The target was the UPF0251 protein PTH_0588, from the Terrabacteria group, and the sequence used may represent one domain of it. The site lay mostly on strands and loops, where exposed hydrophobic side chains sat among basic residues and accessible backbone groups. The binder was a helical minibinder of 72 residues.

Target sequence: MPRPPKCRRVEQFPGFTFFKPSGIPMSELSEVVLSVEELEAIRLRDLEGMEHEECAGKMSVSRPTFHRILASARQKVAHALINGTALRITGGNFKLVQYMLECRRCGHRWKGAICRRMLCPSCSSMDWHRIE

Starting binder sequence: GGAEAKRILDSPEEARRFLRRYGRDWDANFRLVFYAQQFLTADDVNELFHGLSQDPEAFARALRRVVARRNQ

A model of the two together, with the target as the first chain:
């Protein structure tokens, strides 16, 4: 049997996985699907402004592979915005990076993946950070 | 939150009950993984998030595997 494809490293799990145009029922919308690693490519390059070589390094892929993932992601987002589709973030071939995290409010420390909806598991504060 | 997540992780019966009640509710599954990750290895966390990212049946399989390993 062939070996499975290499997992792409992803630093942040999506906090929101579904977007749609306002005022249009779901029954009238087509849907574009973006993988978790496609969203990560957009985050690193287009949100954080990181250069392509560093993005590829963080995702543990070759530079050509990063270019292909990013190009696919950009086309899907553009399609959804221009044509008014729903956008769903699902699936992909990825592995989440784990961090040691600390709540600034209560001092609780835990190991876990990062996402934007993350709260301190002890006190529910939004004020947490990575420990170096 | 965290106490409930630990109870689910520590009991295959509670995990089956959770999946029967909430296994098709993405937000419930996300919250479970979110609170559970502090009690799990990096590999188990990744297995759960991978299942969560796919579909409810993939998540259910991932949760059952993680809980089974934890309670051997």
């Amino acid at each position: 049997m062939p070996r499975p494809p290499k997992c792409r490293r992803v630093e942040q799990f999506p906090g929101f996985t579904f977007f749609k145009p306002s005022g249009i029922p779901m029954s009238e919308l087509s849907e574009v699907v973006l993988s978790v690693e496609e969203l990560e490519a957009i985050r690193l390059r287009d949100l954080e402004g990181m250069e392509h070589e560093e993005c590829a390094g963080k995702m543990s892929v070759s530079r050509p592979t990063f270019h292909r993932i990013l190009a696919s992601a950009r086309q899907k987002v553009a399609h959804a915005l221009i044509n008014g589709t729903a956008l769903r973030i699902t699936g992909g071939n990825f592995k989440l990076v784990q961090y040691m995290l600390e709540c600034r409010r209560c001092g609780h420390r835990w190991k876990g993946a990062i996402c934007r909806r993350m709260l301190c598991p002890s006190c529910s504060s939004m004020d947490w950070h990575r420990i170096e | 939150g965290g106490a409930e997540a630990k109870r689910i992780l520590d009991s295959p019966e509670e995990a089956r009950r959770f999946l029967r009640r909430y296994g098709r509710d993405w937000d419930a599954n996300f919250r479970l993984v979110f609170y559970a990750q502090q009690f799990l290895t990096a590999d188990d966390v990744n297995e759960l998030f991978h299942g969560l990212s796919q579909d409810p049946e993939a998540f259910a399989r991932a949760l059952r595997r993680v809980v089974a390993r934890r309670n051997q």

All structures and effects on binding described here were computed, not measured. In the starting model, binder helix 3 faced target T17, H108 and the stretch from G112 to P121, while helix 4 lay along target T90 to Q98. Both helices touched target F13. Each design was built on, and compared with, the best sequence so far, termed the parent.

In the calculations, W26M with Q37N appeared to compromise binding. In the parent, binder W26 rested on target T17, and Q37 lay against target G112 while hydrogen bonding to the A113 backbone. The shorter asparagine may have fallen short of that backbone, but the design had no reliable pose in which to check this.

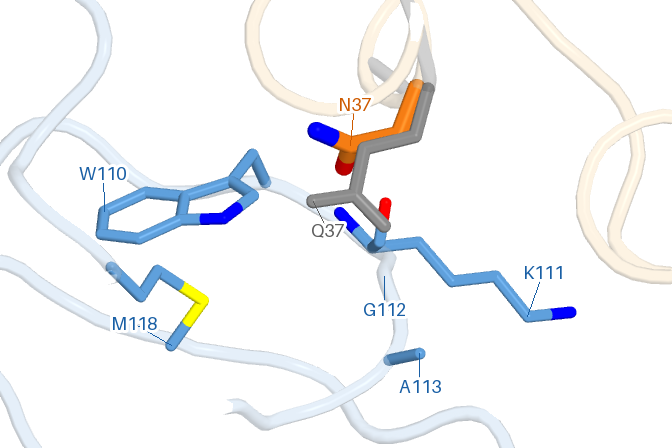
Q37N laid onto the parent's pose near target G112, A113 and M118, with the old side chain gray, the new one orange and target residues blue. Only one of the repeated predictions is pictured each time, with dashes for its possible hydrogen bonds; the text goes by what most predictions agree on, which may be fewer bonds.

Bearing Q37R and Q54E, the binder was predicted to bind much less strongly, and its position on the target became uncertain. Arginine put a long, charged side chain where glutamine had fitted against target G112 and A113. Binder Q54 had bonded to target T90 through its backbone, which glutamate retains, so position 37 was the likelier cause, although neither mutation was tested alone.

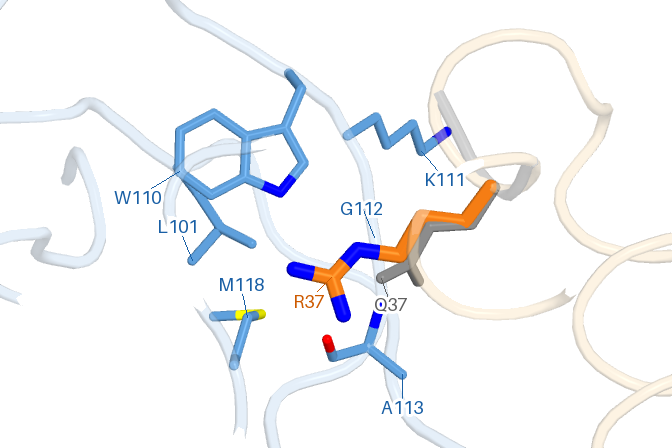
Q37R laid onto the parent's pose near target W110, G112 and A113.

Checked in silico, S53A looked neutral. Like serine, alanine touched target F13 and F94 and made backbone hydrogen bonds to T90 and G91, although binder F30 lost its packing against target R117. The serine hydroxyl evidently contributed little, and the starting design remained the parent.

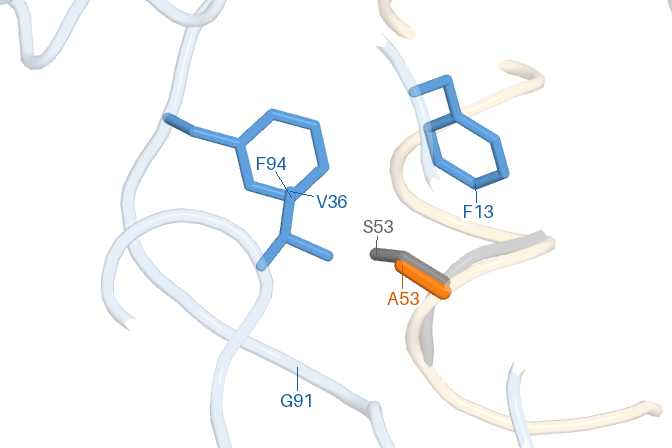
S53A beside target F13, V36, G91 and F94.

The predicted effect of W26D, Y35V and Q38L was unfavorable. Binder W26 had covered target T17, Y35 and Q38 had both packed on target P121, and Q38 had hydrogen bonded to target H108. No dependable complex emerged, but removing two aromatic rings and an amide plausibly cost both buried surface and a polar anchor.

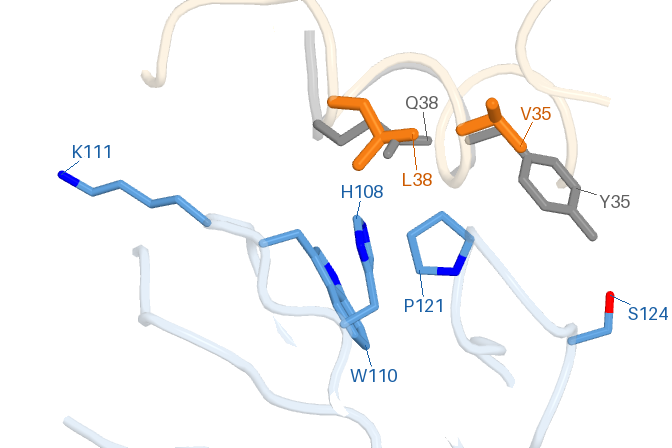
Q38L and Y35V near target H108, W110 and P121.

According to the modelling, Q38L with F49M severely compromised binding and left the pose unresolved. Leucine could not reproduce the hydrogen bond from binder Q38 to target H108. Binder F49, on helix 4, had sat against a hydrophobic patch of target F13, L96 and A113, which a flexible methionine might fill less well than a flat, rigid ring.

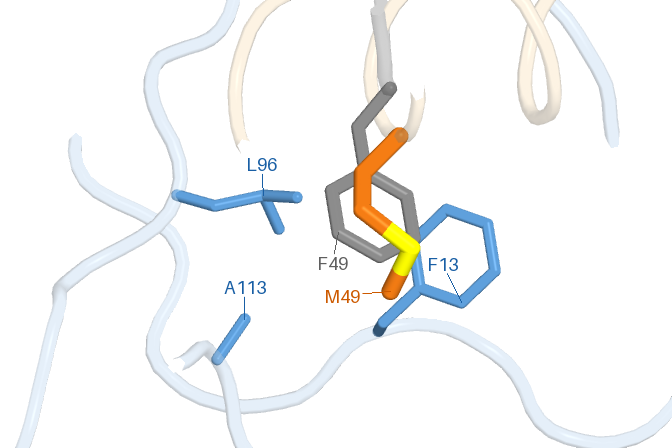
F49M beside target F13, L96 and A113.

With Q38Y and F49M, the binder was expected to hold the target far more weakly. Tyrosine can hydrogen bond, but its bulk and reach may have been ill suited to the place glutamine occupied by target H108 and P121. No trustworthy pose was obtained. The shared F49M cast suspicion on position 49, though both replacements of Q38 could also have been harmful.

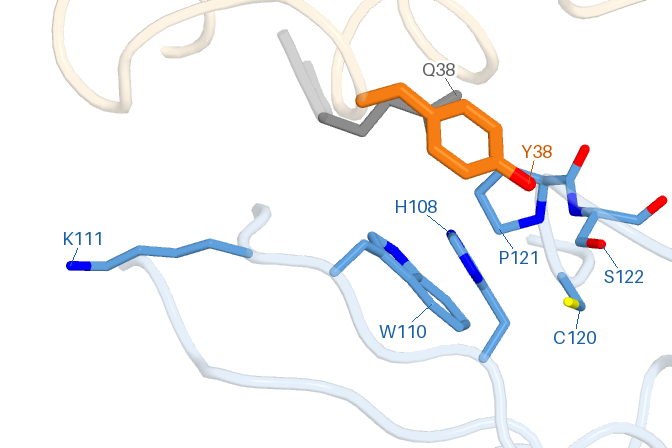
Q38Y near target H108, W110 and P121.

Evaluated computationally, D27Q, Q38Y and F49I looked like a major downgrade. Binder D27, on helix 3, had formed a salt bridge with target R117, which neutral glutamine could not preserve. Q38 was again replaced, and a branched side chain took the place of the ring against target F13 and L96. Without a credible pose, the loss could not be apportioned.

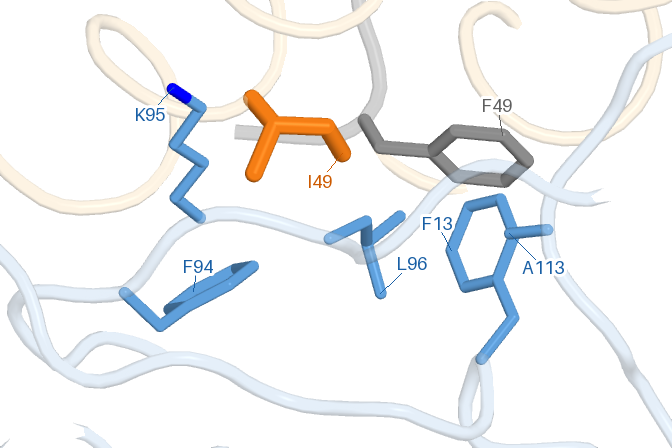
F49I near target F13, L96 and A113.

For Q37L, L52A and Q54K, the computed effect on binding was unfavorable, and the binder could not be placed with confidence. Leucine had no amide to offer the target A113 backbone, and alanine shortened a helix 4 side chain that had touched target F13. Either seemed a likelier cause than Q54K, since position 54 had met target T90 through its backbone.

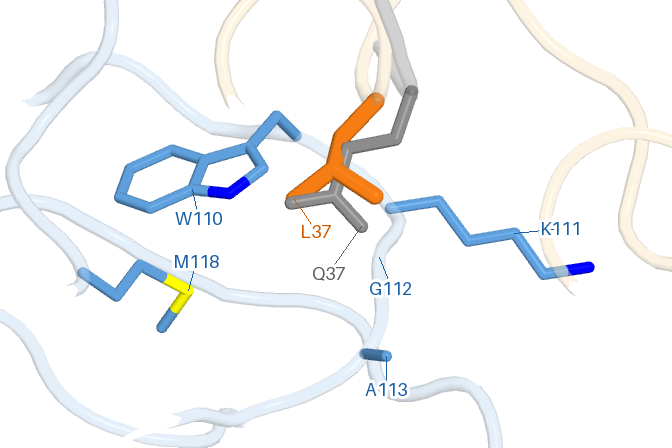
Q37L laid onto the parent's pose near target G112, A113 and M118.

The calculations suggested that Y35F, N46H and F49Y weakened binding. Binder N46, on helix 4, had packed on target K95 and L96 and hydrogen bonded to the L96 backbone, a geometry histidine might not match. The other mutations removed a hydroxyl near target P121 and added one at the hydrophobic F13 patch. Modest as these changes were, no clear pose resulted.

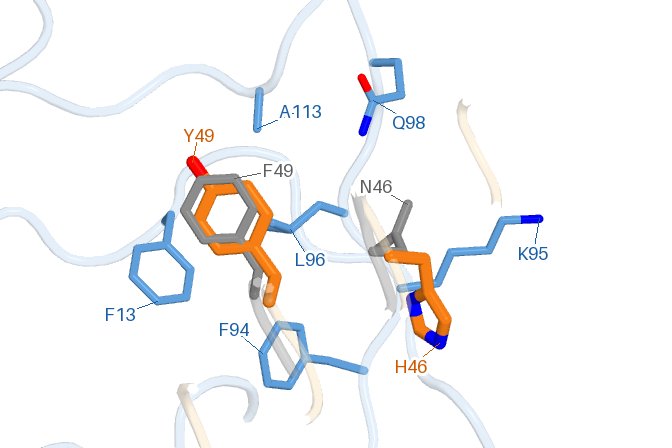
F49Y and N46H near target F13, K95 and L96.

Carrying D27G, F30E and F49E, the binder was predicted to bind far less strongly and had no well-defined pose. Binder F30, on helix 3, had packed on target F13, C115 and R117, so both phenylalanines flanking F13 became charged residues that are costly to bury. Glycine also removed the charge that paired with R117 and may have loosened the helix.

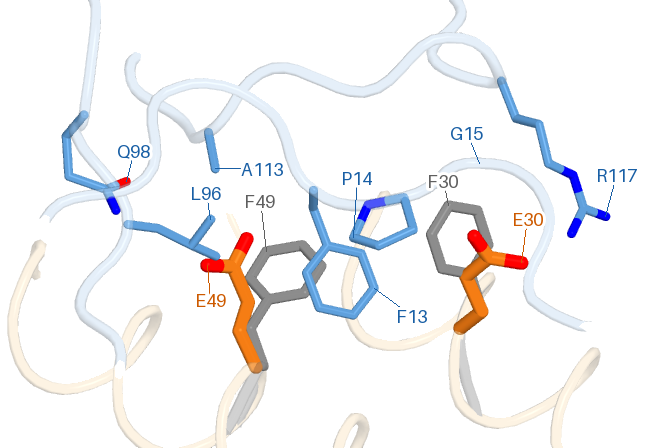
F30E and F49E laid onto the parent's pose near target F13, L96 and R117.

Tested in silico, S53Y looked like a major upgrade. Tyrosine kept the contact with target F13 and the backbone bonds to T90 and G91, reached P14, T17 and V36, and hydrogen bonded to the P14 backbone. Its neighbors adjusted: binder F30 exchanged target C115 for G15, F49 left target A113, and L52 left target F13. Since alanine had changed little here, the gain probably came from filling space that small residues left empty and satisfying a backbone group there. This design became the parent.

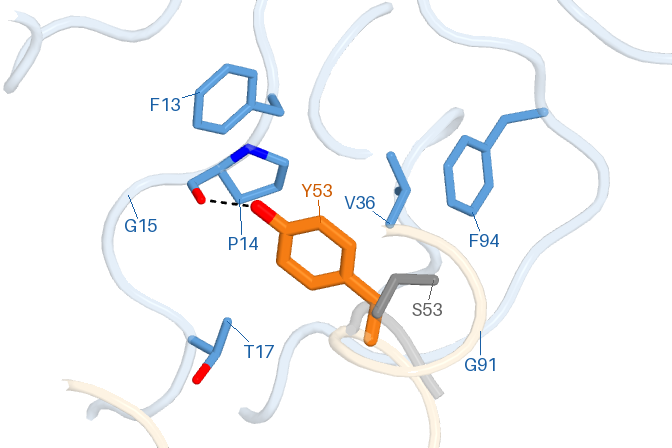
S53Y among target F13, P14, T17 and V36.

The modelled effect of F30T, V45Y and F49V was strongly unfavorable. Small branched residues replaced binder F30, which lay on target F13, G15 and R117, and F49, which lay on F13 and L96. Binder V45 had only grazed target Q98. The pose was unreliable, but Y53 apparently could not make up for two lost rings, a bulkier residue at 45, or both.

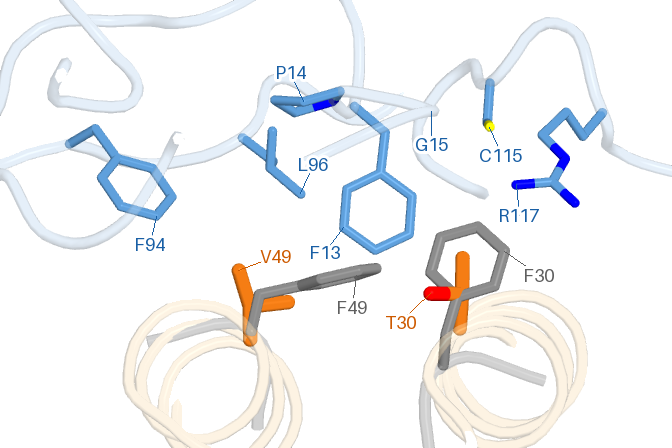
F49V and F30T near target F13, G15, L96 and R117.

In the predictions, Q54N appeared neutral. Glutamine made only marginal contact with target T90 in this parent, and asparagine bonded to it through the backbone. The salt bridge from binder D27 to target R117 disappeared without a net penalty, suggesting that it was not indispensable. The mutation was not kept.

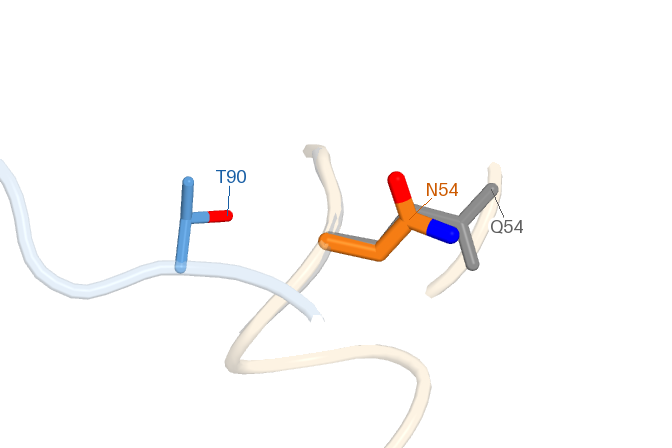
Q54N beside target T90.

Bearing A42E and N46Q, the binder was predicted to bind more strongly. On helix 4, A42 had simply touched target Q98, whereas glutamate added a backbone hydrogen bond to it and a salt bridge with target K111. Q46 preserved the packing on target K95 and L96 and the bond to the L96 backbone. The new charge pair was a plausible source of the gain, though it was not isolated. Both mutations were carried forward.

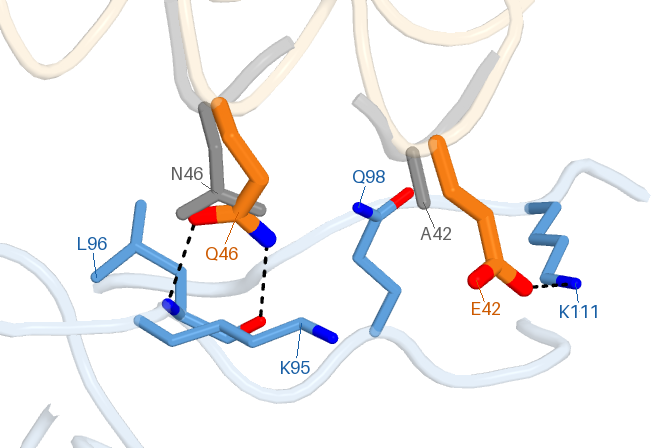
N46Q and A42E near target K95, L96, Q98 and K111.

Assessed computationally, D27K with E42R looked like a severe downgrade. Both binder acids had been paired with basic target residues, D27 with R117 and E42 with K111. After the charge reversals, K27 found no stable partner, R42 merely brushed target Q98, and binder F30 no longer packed on R117. Repulsion by this basic surface probably compounded the loss of the salt bridges.

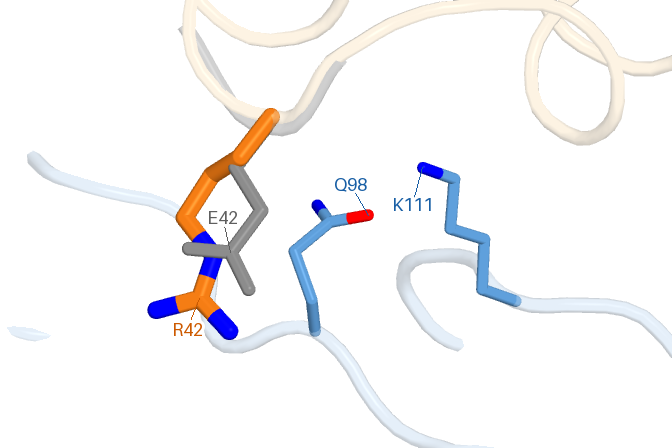
E42R near target Q98 and K111.

The computed effect of W26F, F34Q and H50K was favorable, and this design became the parent. Binder F26 still packed on target T17, and K50 still packed on target F94, though without histidine's bond to its backbone. On helix 3, F34 had touched target M118 and L119; glutamine kept the M118 contact and hydrogen bonded to the L119 backbone. Binder R31 also engaged the target R117 backbone and L119, while E42 stopped packing on target Q98. Better pairing with the loop backbone may explain the gain, but no single mutation could be credited.

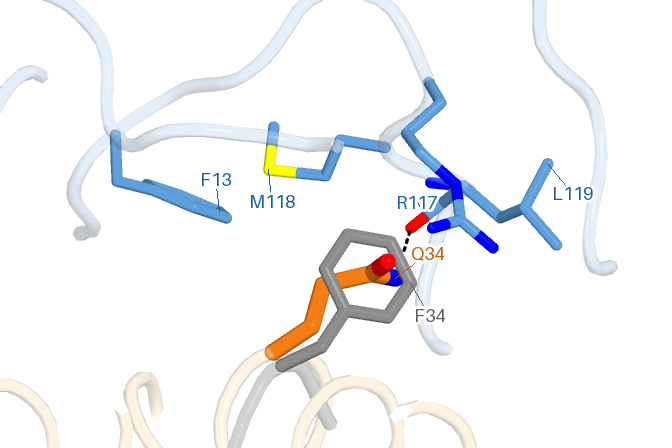
F34Q beside target R117, M118 and L119.

According to the calculations, Q54R left binding about the same and was not retained. Arginine made the same backbone bond to target T90 as glutamine, and binder E42 regained its packing on target Q98. As with Q54N, the side chain seemed to matter little.

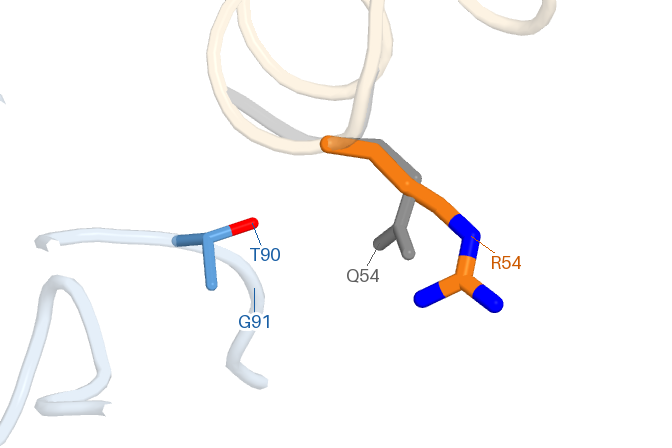
Q54R near target T90 and G91.

With F49L and Y53W, the binder was predicted to bind much less strongly. Leucine still touched target F13 and L96. Tryptophan kept most of the tyrosine's packing and reached target I89, but lost F94 and the hydrogen bond to the P14 backbone. Binder F30 also left target G15, and Q38 left target W110. The larger ring may have disturbed the fit, although the smaller residue at 49 could equally have contributed.

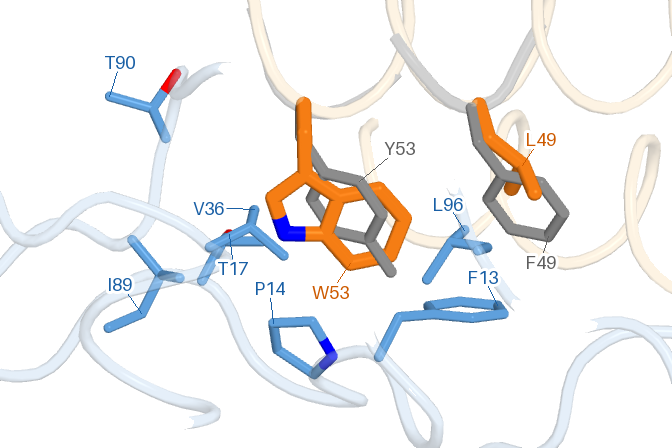
Y53W and F49L near target F13, P14, I89 and L96.

The best design therefore carried W26F, F34Q, A42E, N46Q, H50K and S53Y. It was predicted to bind far better than the start, with a confidently modelled interface in which binder E42 paired with target K95 instead of K111.

Final binder sequence: GGAEAKRILDSPEEARRFLRRYGRDFDANFRLVQYAQQFLTEDDVQELFKGLYQDPEAFARALRRVVARRNQ

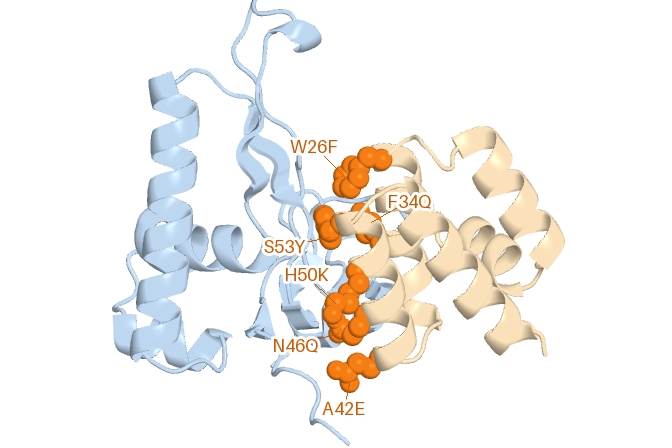
The final complex, with the target pale blue, the binder pale orange and side chains that differ from the start as orange spheres.

Overall, the predictions favored an aromatic cluster of binder F30, F49 and Y53 around target F13. The clearest evidence was for tyrosine at 53, which reached toward target V36 and bonded to the P14 backbone. Every design that replaced F30 or F49 fared worse, though always alongside other mutations.

Around this core, the models favored amides at binder positions 34, 37 and 46, facing the backbones of target L119, A113 and L96, and at 38, facing target H108. They also favored acids at 27 and 42, opposite target R117 and the nearby lysines, and an aromatic ring at 26 over target T17. Position 54 tolerated asparagine and arginine. The changes to avoid, on these predictions, were replacing Q37 or Q38, making 27 and 42 basic together, and shrinking or charging the rings around target F13.